# Nanobody variants against QueD

The target was QueD, an enzyme of queuosine biosynthesis. Its site comprised strands near the C-terminus, an adjoining loop and one face of a helix.

Target sequence: MKLGLTTEFDAAHSLPGYQGKCACMHGHTYQVEMVVEGEVGEDGFVIDFYQLKKIIGATLQELDHSCLNDTLPNPTAESIALWIAERLKKEMETTSIKLYSLKLWEGKNKWVLID

Starting nanobody: EVQLVESGGGLVQPGGSLRLSCAASGRAISEFVMAWYRQAPGKGRELVAGILRSGTTNYADSVKGRFTISRDNAKNTLYLQMNSLRPEDTAVYYCVAGSAIFTPDNPQIRMVNAYWGQGTLVTVSS

Structure prediction before any mutation:
């Protein structure tokens, strides 16, 4: 069975060598859509949504209200999404669930999907 | 880790057919997005076909209607059926297992965190 959770974080970044409209530090709200997969237990749960929120919250806490350049050398939306996905996979290794897909939004119309 | 071994390459006349196989071991191919890439002499590697975990397929324009990607999860094997072969299809063909990344600007499958086979040579010549 699959469970989905959407959450957000705020962060700033600059892209090395970027020559566009904003060559300086630039803040964004990122929306994260996480889908996980697991078996329904005898209690009727795959995992408690509160526990699921804690898993993604721990990962995003390192990014939230931060400069992404301190975490990633080139914080493109693609590299941010890959970093989040790998971190979530590691955090889920001790759980009954696995990461199925991750979608990262930068603003309304820009997104990256890892499937 | 997964190991990928391609087979079925060879010499074939223009208009002929070949079926490539990719045997996987170590992990199930159902865990991955699977793809075939090819590299012609003096050129970079290019996507030929991909198949998502959902079964959705994606093809390079140059092979649409001629090539078919498929997989058999029970046999842990990926296939590429190549029909109506042309001299420009001559290349080393690679089996690839990984994740796919998508953006709205580029909906074509791009493989990330990928494992590659050693490749199998396909030569299309008279």
């Amino acid at each position: 069975m699959k469970l989905g959770l959407t959450t957000e974080f705020d962060a700033a970044h600059s892209l090395p060598g970027y020559q566009g409209k904003c060559a300086c530090m630039h803040g964004h709200t990122y929306q994260v859509e996480m889908v996980v997969e697991g078996e329904v237990g005898e209690d009727g749960f795959v995992i408690d949504f509160y526990q699921l929120k804690k898993i993604i919250g721990a990962t995003l806490q390192e990014l939230d209200h931060s400069c992404l350049n301190d975490t990633l050398p080139n914080p493109t939306a693609e590299s941010i999404a890959l970093w989040i996905a790998e971190r979530l996979k590691k955090e889920m290794e001790t759980t009954s669930i696995k990461l199925y897909s991750l979608k990262l939004w930068e603003g309304k119309n820009k997104w990256v999907l890892i499937d | 880790e997964v190991q990928l071994v391609e087979s079925g390459g060879g010499l074939v006349q223009p208009g002929g057919s070949l079926r490539l196989s990719c045997a996987a071991s170590g992990r199930a191919i159902s865990e991955f997005v699977m793809a075939w890439y090819r590299q012609a002499p003096g050129k970079g590697r290019e996507l030929v076909a991909g198949i998502l975990r959902s079964g959705t397929t994606n093809y390079a324009d140059s092979v649409k209607g001629r090539f078919t990607i498929s997989r058999d999860n029970a046999k842990n094997t990926l296939y590429l059926q190549m029909n109506s072969l042309r001299p420009e299809d001559t290349a080393v063909y690679y089996c690839v297992a990984g994740s796919a990344i998508f953006t709205p600007d580029n909906p074509q499958i791009r493989m990330v965190n990928a494992y590659w086979g050693q490749g199998t040579l396909v030569t299309v010549s008279s």

All structures and outcomes here came from computational prediction, and none was checked by experiment. Residues are numbered sequentially along each chain, not by an antibody scheme. Each variant was built on and compared with the template, meaning the best design up to that point.

## 1. Arg53 to Lys

Arg53 in CDR2 was changed to Lys in the starting design, which had no reliable pose from which to read contacts. The variant outperformed the start in silico and became the template. Lys53 packed against target Tyr100 and Asp115, hydrogen-bonding to the former's backbone and forming a salt bridge with the latter. Its compact ammonium group probably fitted where the broader guanidinium could not.

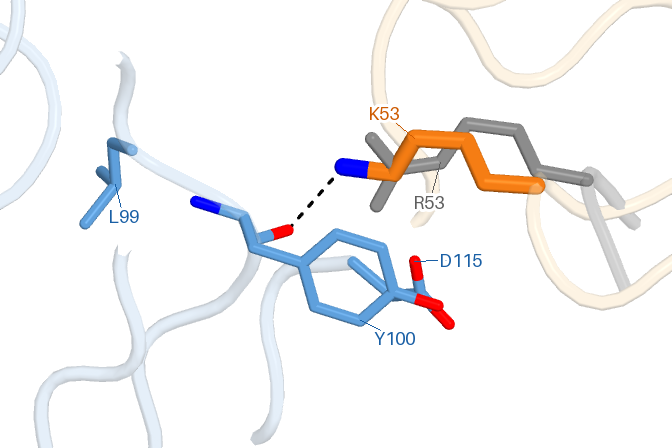
Arg53 to Lys, with the old side chain in gray, the new in orange and target Leu99, Tyr100 and Asp115 in blue. The close-ups each come from a single predicted structure, whose polar contacts are dashed; the description keeps to bonds found in a majority of the models.

## 2. Ala100 to Glu

Ala100 in CDR3, which shared a backbone hydrogen bond with target Asp115, became Glu. This variant was far inferior by the score and could not be placed with confidence. The longer side chain may have lacked room, with repulsion from Asp115 perhaps adding to the cost.

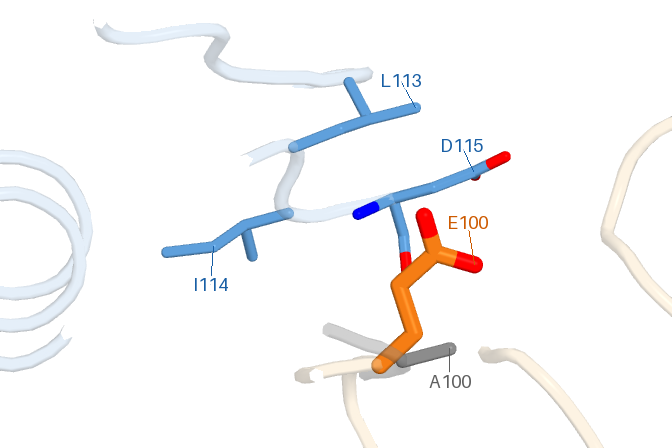
Ala100 to Glu, laid onto the template's pose beside target Leu113, Ile114 and Asp115.

## 3. Pro104 to Ser

Ser replaced Pro104, a CDR3 residue resting against target Trp111. The modelled interface improved, and the change was kept. Ser104 retained the packing and made two hydrogen bonds to the Trp111 backbone, while binder Phe102 and Thr103 gained contact with target Trp111 and Val112, respectively. Serine offers a backbone NH and a hydroxyl, both absent from proline, which likely helped the loop pair with the target strand.

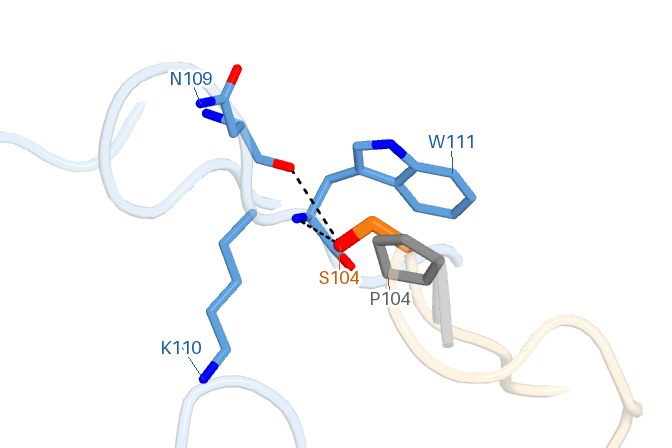
Pro104 to Ser beside target Asn109, Lys110 and Trp111.

## 4. Ser99 to Gly

Ser99 in CDR3 only grazed target Lys89, Ile114 and Asp115. With Gly there, the variant underperformed in silico. Just a faint contact with Asp115 remained. Such marginal losses explain little, though glycine may have loosened the loop.

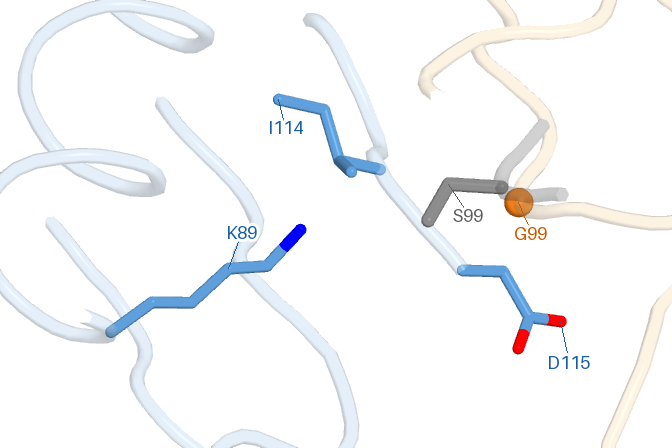
Ser99 to Gly near target Lys89, Ile114 and Asp115.

## 5. Ser104 to Leu

Binder Ser104, doubly hydrogen-bonded to target Trp111, was changed to Leu. The modelled interface deteriorated sharply, leaving no dependable pose. Leucine has no hydroxyl, and its branched bulk probably sat poorly against the target backbone.

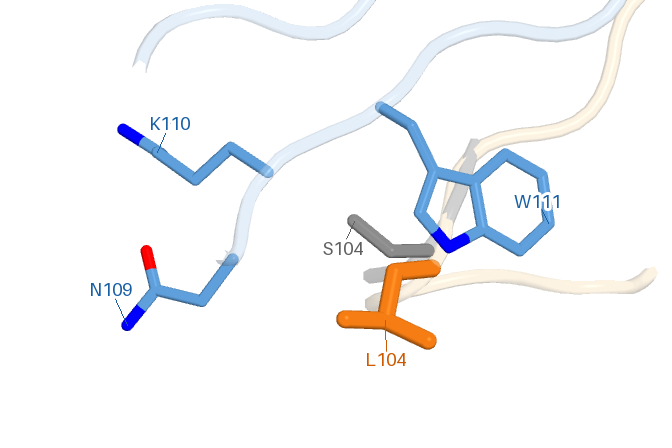
Ser104 to Leu with target Asn109, Lys110 and Trp111.

## 6. Ser104 to Gly

The same serine became Gly, removing the side chain that lay against target Trp111. This change was expected to hurt greatly, and no convincing pose emerged. Smallness alone was apparently insufficient: glycine gave up the hydroxyl and presumably added flexibility.

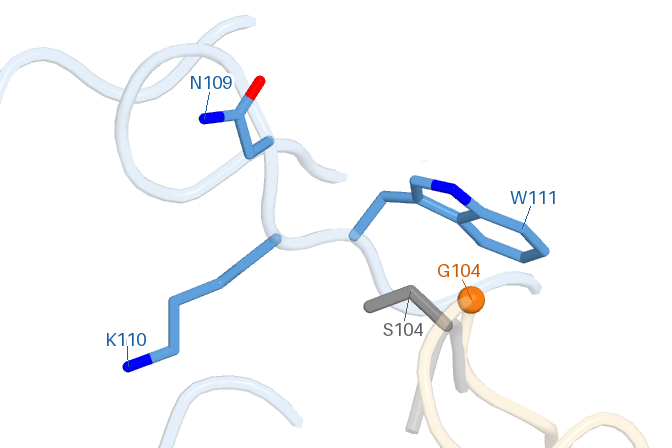
Ser104 to Gly next to target Asn109, Lys110 and Trp111.

## 7. Val33 to Thr and Ile101 to Pro

Thr replaced CDR1 Val33, which touched target Asp115, and Pro replaced CDR3 Ile101, which nestled among target Glu78, Leu82, Val112 and Ile114. The pair underperformed severely in silico, with no trustworthy placement. Proline plausibly sacrificed hydrophobic packing and distorted the loop, but neither change was tested alone.

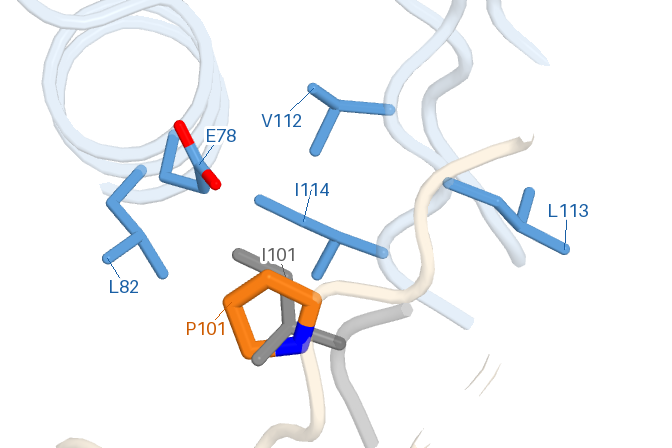
Ile101 to Pro among target Glu78, Leu82, Val112, Leu113 and Ile114.

## 8. Thr103 to Ser

Thr103 in CDR3, lying against target Glu78 and Val112, was trimmed to Ser. Superior by the score, this variant became the template. Ser103 still packed against target Val112 but no longer against Glu78. The contacts do not explain the gain, although losing a methyl group may have eased crowding.

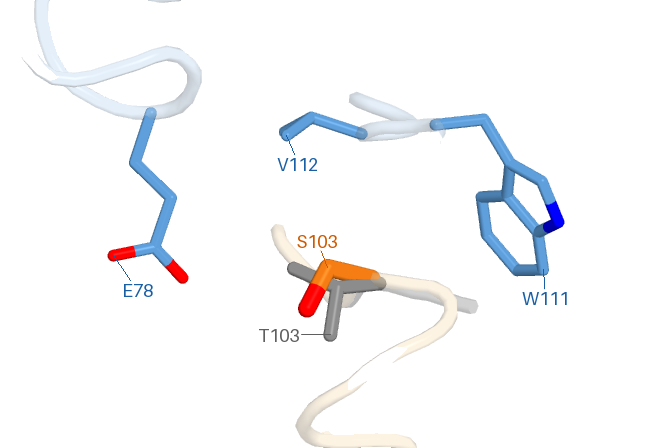
Thr103 to Ser beside target Glu78, Trp111 and Val112.

## 9. Ser104 to Met

Met took the place of binder Ser104, which packed and hydrogen-bonded with target Trp111. The result was inferior by the score. Met104 preserved the packing and the bond between backbones, so the missing hydroxyl bond was the likely cost.

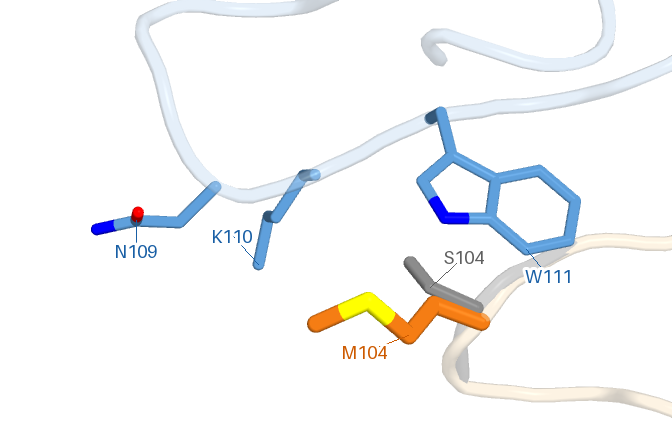
Ser104 to Met near target Asn109, Lys110 and Trp111.

## 10. Lys53 to Phe

Binder Lys53, which linked the backbone of target Tyr100 with the carboxylate of Asp115, became Phe. The modelled interface deteriorated drastically, and the pose became uncertain. An aromatic ring can supply neither the hydrogen bond nor the salt bridge, which probably accounted for the loss.

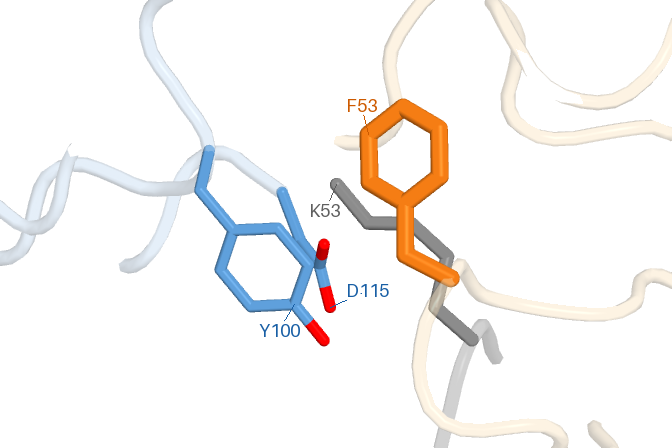
Lys53 to Phe with target Tyr100 and Asp115.

## 11. Phe102 to Lys

Phe102 in CDR3 lay across target Trp111 and Leu113 and shared a backbone hydrogen bond with Leu113. Changing it to Lys was expected to hurt. Lys102 held both Leu113 contacts but lost Trp111, suggesting that this nonpolar patch preferred a broad ring to a charged chain.

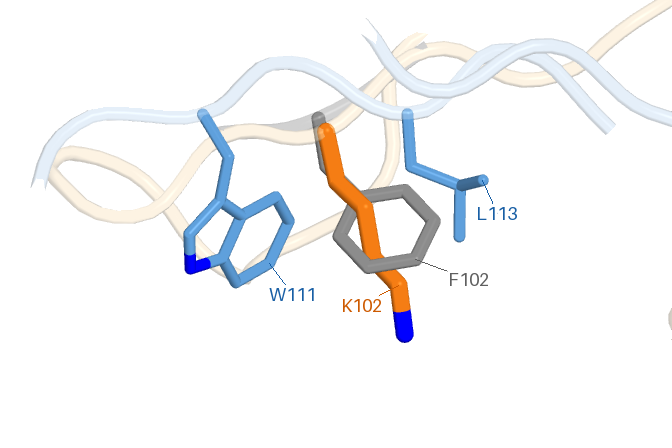
Phe102 to Lys beside target Trp111 and Leu113.

## 12. Ala100 to Val

Binder Ala100, backbone-bonded to target Asp115, was enlarged to Val. The variant underperformed in silico by a wide margin. Val100 kept the bond and pressed against Asp115, but binder Val33 and Lys53 lost their packing there, and the Lys53 salt bridge disappeared. A new bridge from binder Arg110 to target Glu78 did not compensate. The extra bulk seemed to crowd its neighbours away from Asp115.

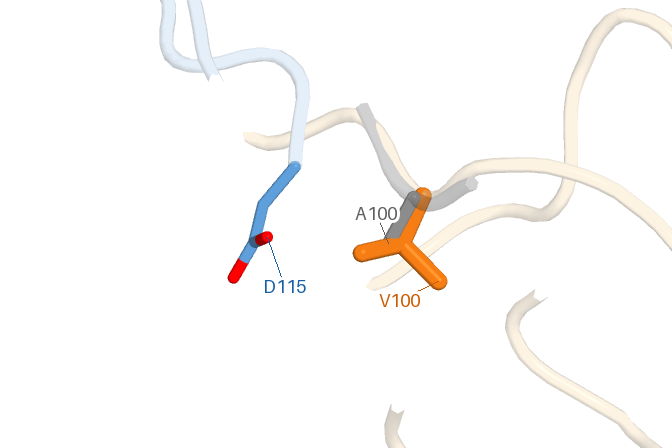
Ala100 to Val next to target Asp115.

## 13. Ser104 to Gln

Gln was substituted for binder Ser104, the hydrogen-bonding partner of target Trp111. The modelled interface deteriorated. Gln104 retained the packing and backbone pairing, but its side chain bonded to the backbone of target Asn109 instead. It was probably too long to reproduce serine's bond.

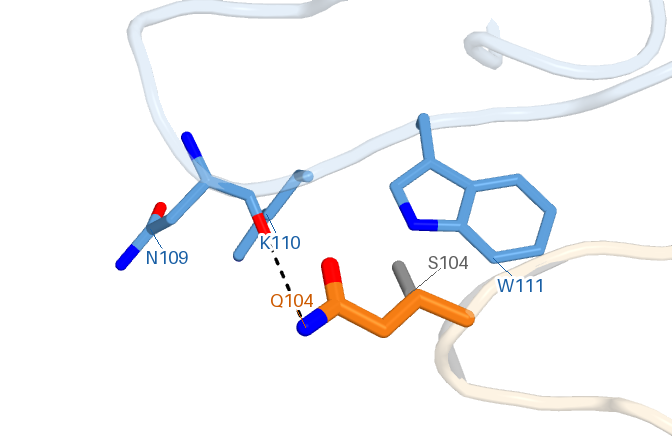
Ser104 to Gln with target Asn109, Lys110 and Trp111.

## 14. Val33 to Thr and Ala100 to Lys

Binder Val33 and Ala100, which met target Asp115 through packing and a backbone bond respectively, became Thr and Lys. By the score the pair was far inferior, and it had no reliable pose. The changes cannot be separated, but crowding at position 100, despite the complementary charge, would agree with the Glu and Val results.

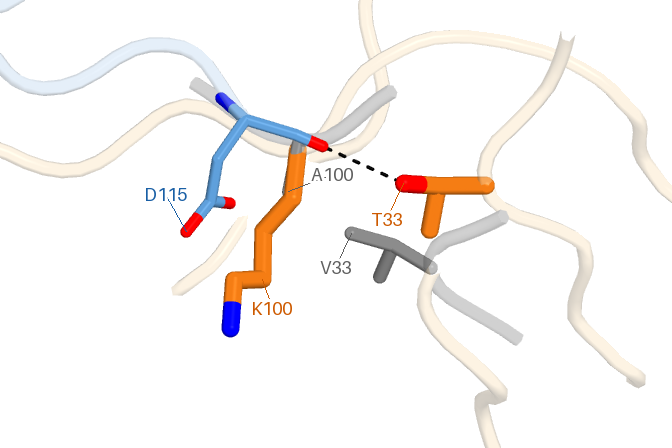
Val33 to Thr and Ala100 to Lys around target Asp115.

## 15. Ser99 to Arg and Val112 to Phe

In CDR3, Arg replaced Ser99, which brushed target Lys89, Ile114 and Asp115, and Phe replaced the binder's Val112, which had no persistent target contact. Together they outperformed the template in silico and were carried forward. Arg99 hydrogen-bonded to the backbones of target Leu99 and Tyr100 and leaned on Leu99, while Phe112 covered target Leu82 and Ile114. Binder Lys53 gained a backbone hydrogen bond to target Asp115, and binder Arg110 a salt bridge with target Glu78. Both larger side chains apparently reached underused surface, though neither can take sole credit.

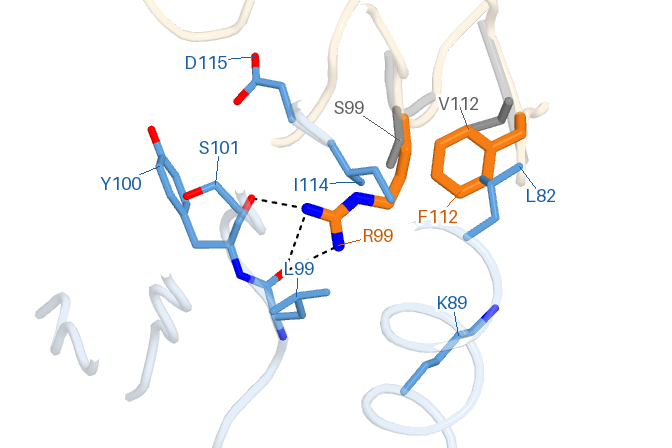
Ser99 to Arg and Val112 to Phe, with target residues including Leu82, Leu99, Tyr100 and Ile114.

## 16. Arg27 to Gln

Arg27 in CDR1, close to the like charge of target Lys98, became Gln. The variant was about level by the score, so the template stayed. Gln27 made no lasting target contact, and any repulsion it relieved was probably minor.

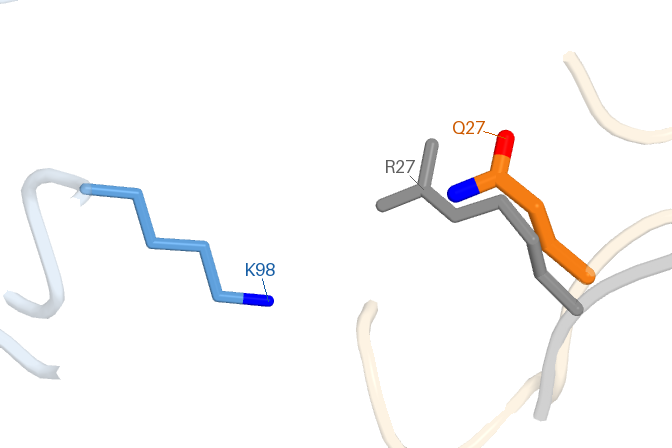
Arg27 to Gln near target Lys98.

## What this target wants from a binder

The best design was variant 15, far superior to the start by the score and with a confidently predicted interface. It carried Arg53 to Lys, Ser99 to Arg, Thr103 to Ser, Pro104 to Ser and Val112 to Phe.

Final sequence: EVQLVESGGGLVQPGGSLRLSCAASGRAISEFVMAWYRQAPGKGRELVAGILKSGTTNYADSVKGRFTISRDNAKNTLYLQMNSLRPEDTAVYYCVAGRAIFSSDNPQIRMFNAYWGQGTLVTVSS

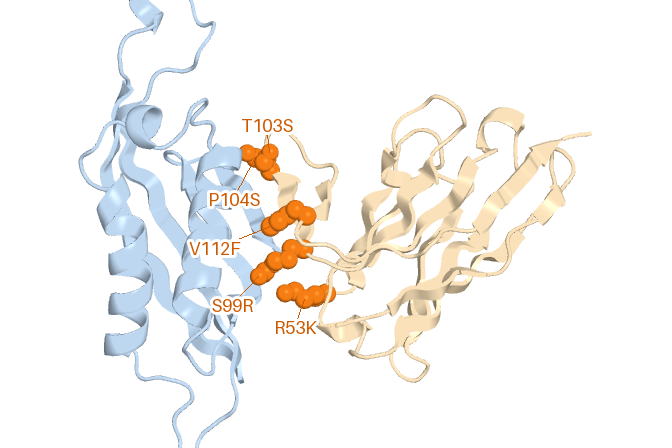
The final complex, with the target pale blue, the binder pale orange and side chains differing from the start as orange spheres.

The predictions favored a CDR3 running along the target's last strand, with binder Ala100, Phe102 and Ser104 bonded backbone to backbone with target Asp115, Leu113 and Trp111. They preferred a small side chain at binder position 100, an aromatic ring at 102 and serines at 103 and 104. Hydrophobic Ile101 and Phe112 covered target Leu82 and Ile114.

Around that core, the models favored Lys53 between target Tyr100 and Asp115 and, in company with Phe112, an Arg99 reaching the target backbone. Binder Glu31, Asp105 and Arg110 formed salt bridges with target Lys98, Lys110 and Glu78, though their worth was untested. The predictions argued against added bulk at binder position 100, Arg or Phe at 53, Lys at 102, Gly at 99, every alternative to Ser tried at 104 and, less certainly, Pro at 101.